# Reading the interface between a minibinder and a ThiS family protein

The target, a bacterial ThiS family protein: MSIRVYLHKTHRQYVDDLESVEVTGRTVGECLQNLVQRYPQMAPALFGGGEKLHRTVEVYLNMQSTYPEELAKPTKSGDVIHITLLLAGG

The starting minibinder, 68 residues long: MDRERRLREEFEEARREAEAALRQYQRRYPDDEISRVIGRFNEETNHFEFLFYDKDGNFLFVYRKRVQ

The site centers on a target strand running from His82 to Ala88, which pairs with the binder's third strand through backbone hydrogen bonds. On one flank, target Tyr60, Met63 and Tyr67 meet the binder's sheet. On the other, target Lys9, Thr10 and Arg12 offer a polar, positively charged patch to the binder's loops.

All structures and effects on binding here are computed, and none has been tested experimentally. Each variant makes a substitution in the best binder so far, called the parent sequence, and is compared with it.

## p.Asn58Glu

What happens when glutamate replaces the binder's loop residue Asn58? Predicted affinity is lower. The asparagine rests against target Lys9 and hydrogen-bonds to target Arg12. Glutamate makes a salt bridge with that arginine but leaves the lysine, and binder Leu51 loses touch with target Tyr60. The new charge pair apparently does not repay the lost packing.

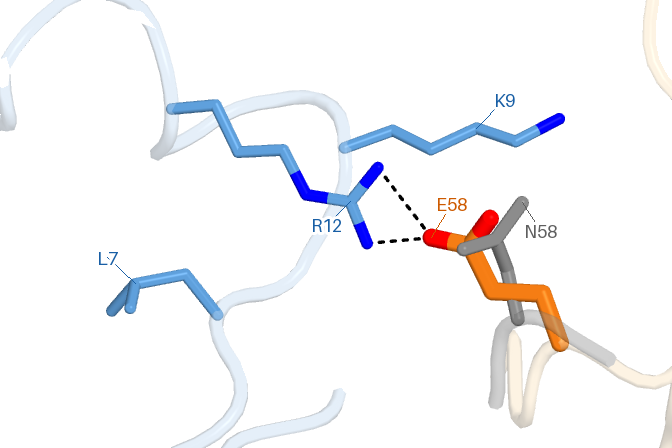
The p.Asn58Glu substitution, with the old side chain in gray, the new one in orange, and target Leu7, Lys9 and Arg12 in blue. Each close-up shows one of several predicted models, with close polar atoms joined by dashes; the description keeps to bonds found in a majority of the models.

## p.Phe41Tyr

Does adding a hydroxyl to Phe41, in the binder's first strand, matter? Predicted affinity is about the same. Neither ring makes a lasting contact with the target, and the parent sequence stands.

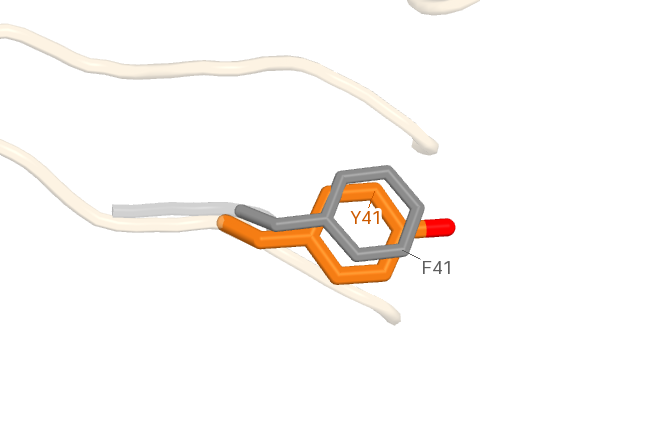
The p.Phe41Tyr substitution, with no target residue near enough to draw.

## p.Leu51Phe

How does the binder's second strand take an aromatic ring at position 51? The variant has lower predicted affinity. Phenylalanine lies against target Tyr60 just as leucine does, and binder Glu49 gains packing against the same tyrosine. These contacts do not explain the decline.

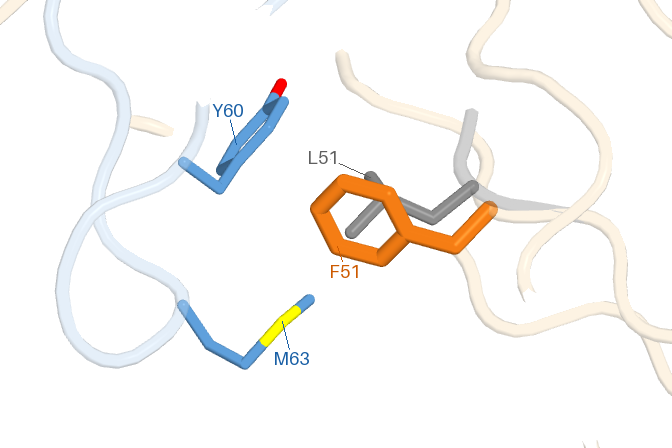
The p.Leu51Phe substitution beside target Tyr60 and Met63.

## p.Phe59Met

Can methionine stand in for Phe59, in the loop before the binder's third strand? Predicted affinity comes out lower. Phenylalanine nestles among target Tyr60, Met63, His82 and Thr84. Methionine keeps most of this, including the backbone hydrogen bond to target Thr84, but misses the tyrosine, while binder Val62 parts from target Leu86. A flexible chain probably fills this space less well than a flat ring.

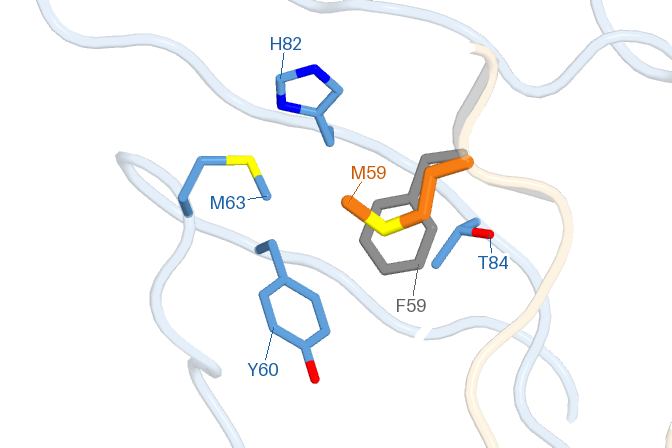
The p.Phe59Met substitution among target Tyr60, Met63, His82 and Thr84.

## p.Asp54Phe

What follows from exchanging the binder's loop residue Asp54 for phenylalanine? Predicted affinity is far lower. Aspartate forms a salt bridge with target Lys9, whereas the variant cannot be placed on the target with confidence. Losing the charge pair and adding a bulky nonpolar ring are plausible causes, though there is no reliable structure to confirm either.

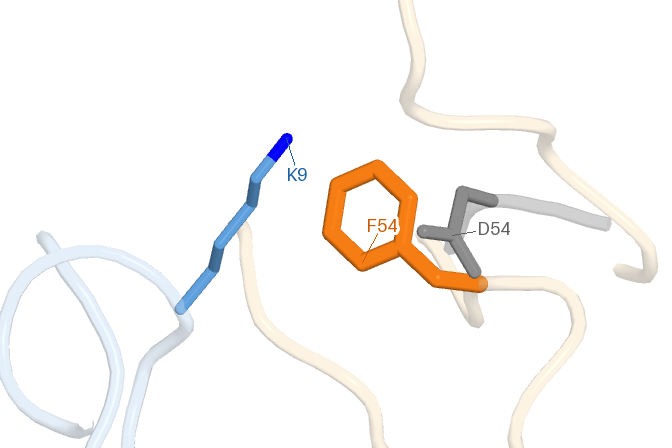
The p.Asp54Phe substitution near target Lys9.

## p.His47Trp

What does a larger ring do at position 47 of the binder's second strand? It gives lower predicted affinity. Histidine and tryptophan both lean on target Tyr67, so the contacts leave the reason open.

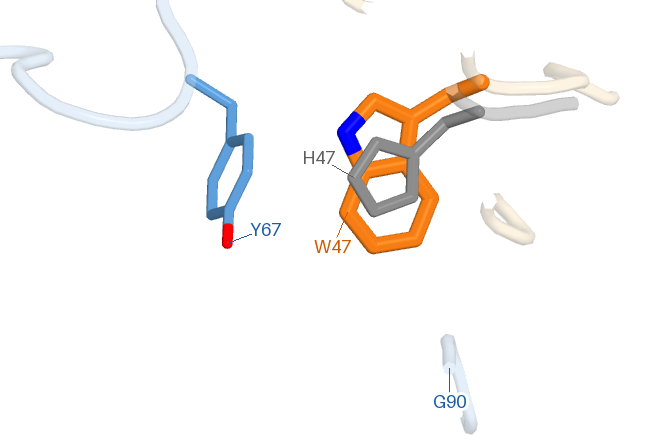
The p.His47Trp substitution with target Tyr67 and Gly90.

## p.Phe59Asp

How does aspartate fare in place of binder Phe59? Predicted affinity is lower than for the parent sequence. The short acid still touches target His82 and Thr84 but no longer reaches Tyr60 or Met63. Binder residues 59 and 60 both lose their backbone hydrogen bonds to target Thr84. Binder Leu60 also leaves target Lys9, and binder Val62 leaves target Leu86. This suggests that the phenyl ring helps seat the neighboring strand as well as covering nonpolar surface.

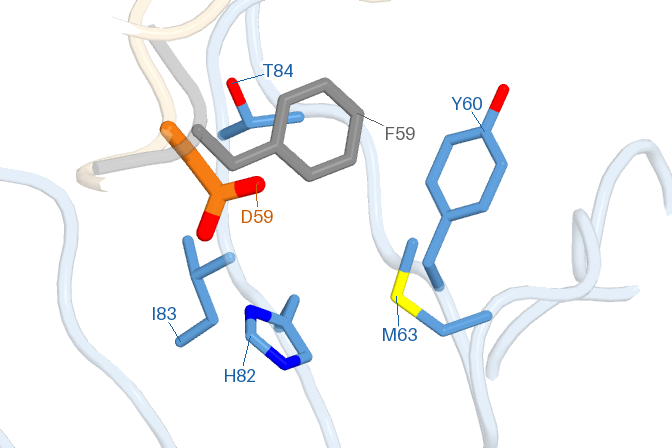
The p.Phe59Asp substitution among target Tyr60, Met63, His82, Ile83 and Thr84.

## p.Tyr63Asp

And if aspartate replaces Tyr63, in the binder's third strand? Predicted affinity is essentially unchanged. Tyrosine lies along target Ala88 and Gly89, while aspartate meets target Leu87.

Elsewhere, binder Phe52 gains contact with target Leu87, and binder Leu60 touches target His8 and pairs its backbone with target Leu85. Binder Tyr29, Thr45 and Leu51 let go of target Thr10, Tyr67 and Tyr60, respectively. The gains and losses seem to cancel, and the tyrosine stays.

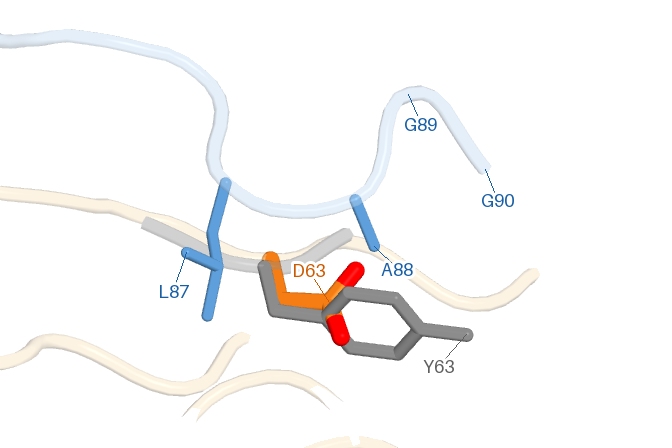
The p.Tyr63Asp substitution alongside target Leu87, Ala88, Gly89 and Gly90.

## p.Glu10Gln

Does removing the charge of Glu10, in the binder's first helix, have an effect? There is little change in predicted affinity. Neither glutamate nor glutamine engages the target consistently, and the substitution is not kept.

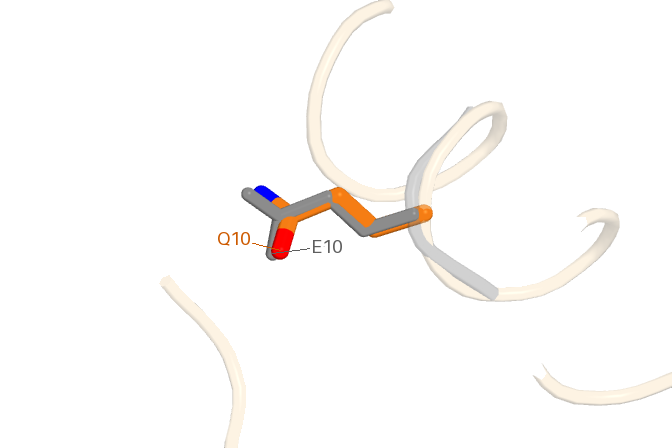
The p.Glu10Gln substitution, with no target residue within drawing range.

## p.Phe59Tyr

What comes of adding a hydroxyl to binder Phe59? The result is far lower predicted affinity. The parent's ring fits against target Tyr60, Met63, His82 and Thr84, but no trustworthy arrangement emerges for the variant. The site may lack room or a hydrogen-bond partner for the hydroxyl. Together with methionine and aspartate, this points to a preference for both the shape and the nonpolar character of phenylalanine.

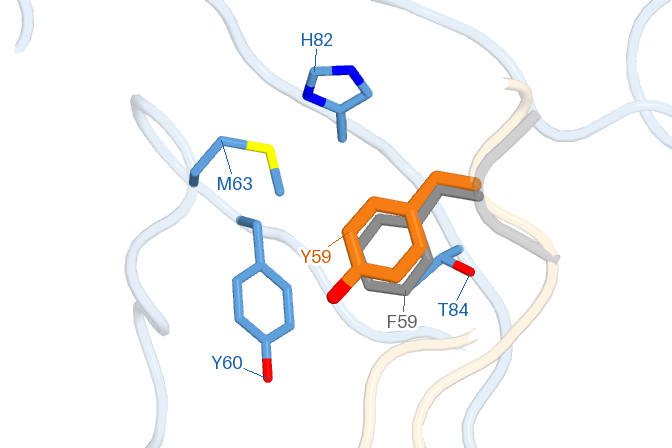
The p.Phe59Tyr substitution with target Tyr60, Met63, His82 and Thr84.

## p.Phe61Thr

How does threonine, a common strand residue, serve at position 61 of the binder's third strand? Predicted affinity is lower. Phenylalanine covers target Leu85 and Leu87, and its backbone hydrogen-bonds to target Thr84. Threonine still touches target Leu87 but hydrogen-bonds to the backbone of Leu85 instead.

Although binder Phe52 now reaches target Leu87, binder Asp54 and Asn58 lose their hold on the target's Lys9 and Arg12 patch. Reduced nonpolar cover and a loosened loop may both contribute.

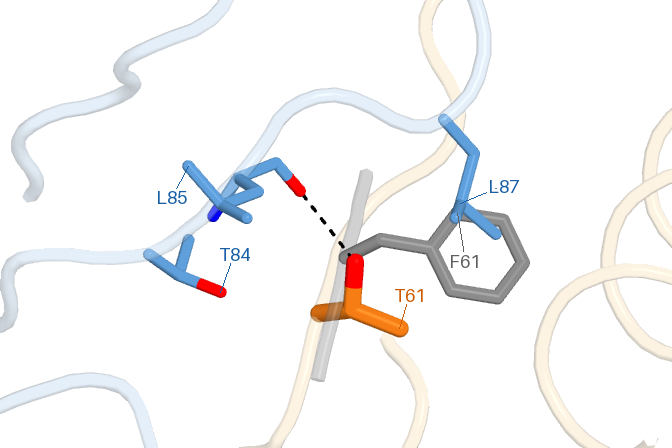
The p.Phe61Thr substitution next to target Thr84, Leu85 and Leu87.

## p.Asp32His

What if histidine takes the place of the binder's loop residue Asp32? Predicted affinity is higher, and this variant becomes the parent sequence. A salt bridge with target Lys9 gives way to packing against the same residue. Since binder Asp54 already pairs with that lysine's charge, a ring lying along its long side chain may be worth more than another acid.

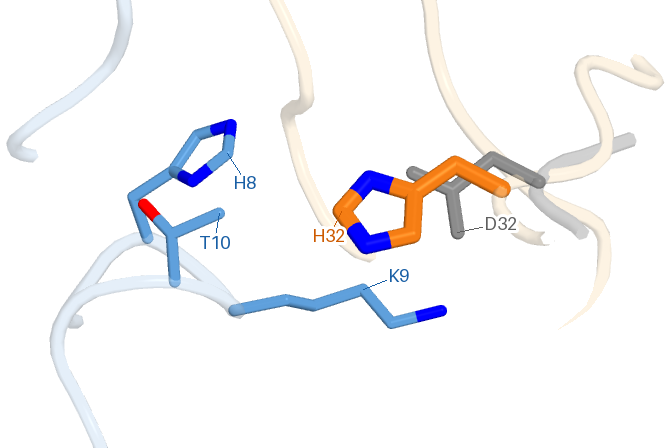
The p.Asp32His substitution beside target His8, Lys9 and Thr10.

## p.Asn58Asp

With binder His32 in place, what does aspartate do at loop position 58? Predicted affinity stays about level, so asparagine is retained. Aspartate preserves the packing against target Lys9 and turns the hydrogen bond with target Arg12 into a salt bridge. The longer glutamate, tried in the earlier parent sequence, makes that bridge too but loses the lysine, so length may matter more here than charge.

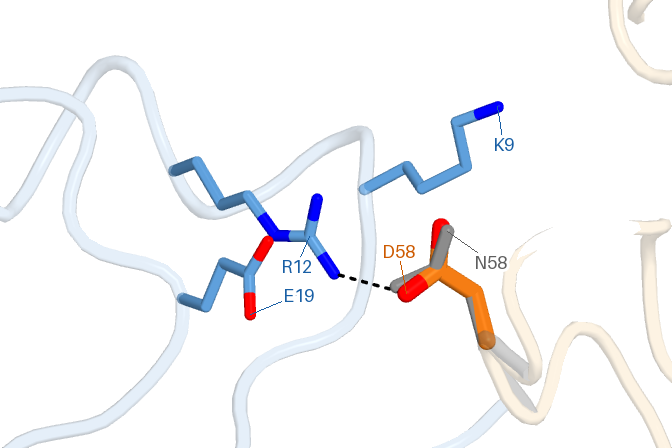
The p.Asn58Asp substitution with target Lys9, Arg12 and Glu19.

## p.Tyr63Trp

How does tryptophan compare with Tyr63 in the binder's third strand? The two give similar predicted affinity, and the parent sequence stands. Tryptophan touches target Gly89 but gives up Ala88. As a small acid is also tolerated here, this side chain probably contributes little that is specific.

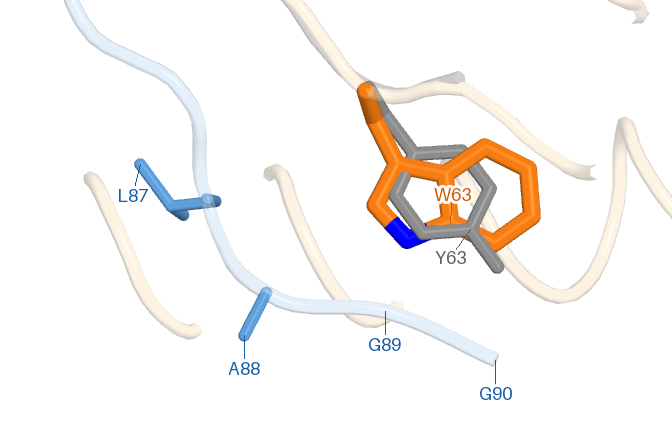
The p.Tyr63Trp substitution alongside target Leu87, Ala88, Gly89 and Gly90.

## p.Tyr25Lys

What is the effect of lysine in place of Tyr25, in the binder's first helix? Predicted affinity is far lower. In the parent sequence, this tyrosine hydrogen-bonds to target His8 and rests on target Leu87. Lysine finds no stable partner, and the binder shifts on the target. Binder Tyr29 leaves target Thr10, and binder His32 and Asp54 both lose target Lys9. The tyrosine likely anchors the helix, and a positive charge may also be unwelcome near this basic patch.

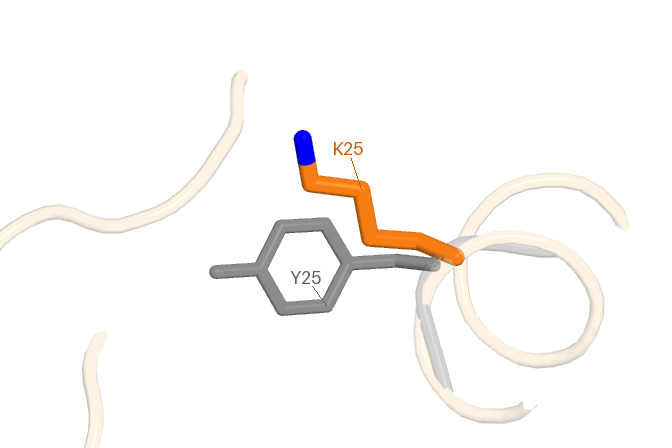
The p.Tyr25Lys substitution, with the parent binder overlaid on the variant's pose and no target residue near enough to draw.

## p.Tyr53Phe

What happens when Tyr53, in the binder's second strand, sheds its hydroxyl? The variant has higher predicted affinity and becomes the parent sequence. Tyrosine only grazes target Met63, whereas phenylalanine settles against it, plausibly because a wholly nonpolar ring suits the methionine side chain. Binder Arg64 also gains a hydrogen bond from its backbone to that of target Gly89, extending the strand pairing.

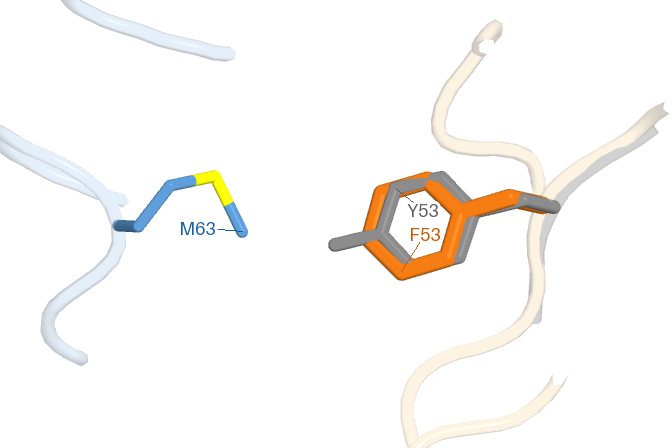
The p.Tyr53Phe substitution next to target Met63.

## p.Asp32His + p.Tyr53Phe

The best design carries p.Asp32His + p.Tyr53Phe. Its predicted affinity is far higher than that of the starting minibinder, and its interface is modeled with confidence.

Its sequence: MDRERRLREEFEEARREAEAALRQYQRRYPDHEISRVIGRFNEETNHFEFLFFDKDGNFLFVYRKRVQ

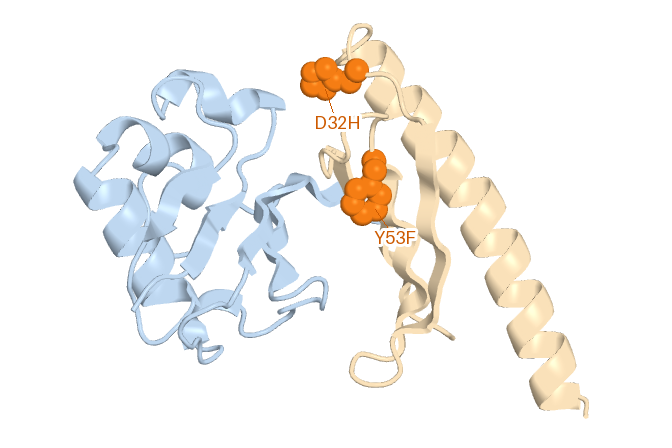
The whole final complex, with the target in pale blue, the binder in pale orange, and the side chains changed by p.Asp32His + p.Tyr53Phe as orange spheres.

## What this target wants from a binder

The predictions favor a binder strand, residues 60 to 64, whose backbone bonds along target Thr84 to Gly89, with aromatic side chains around it. Phenylalanine is preferred at binder position 59 against target Tyr60, Met63 and His82, at 61 over target Leu85 and Leu87, and at 53 against target Met63. From the helix, binder Tyr25 supplies a ring for target Leu87 and a hydrogen bond for target His8.

At the target's Lys9 and Arg12 patch, the models favor an acid at binder position 54, histidine at 32, and a short side chain, asparagine or aspartate, at 58. Additional salt bridges bring no automatic gain in predicted affinity. Binder positions 10, 41 and 63 tolerate the substitutions tried without benefiting from them.

Within the binder, the predictions argue against bulkier rings at 47 and 51, glutamate at 58, methionine or aspartate at 59, and threonine at 61. They argue most strongly against lysine at 25, phenylalanine at 54 and a hydroxyl on the ring at 59.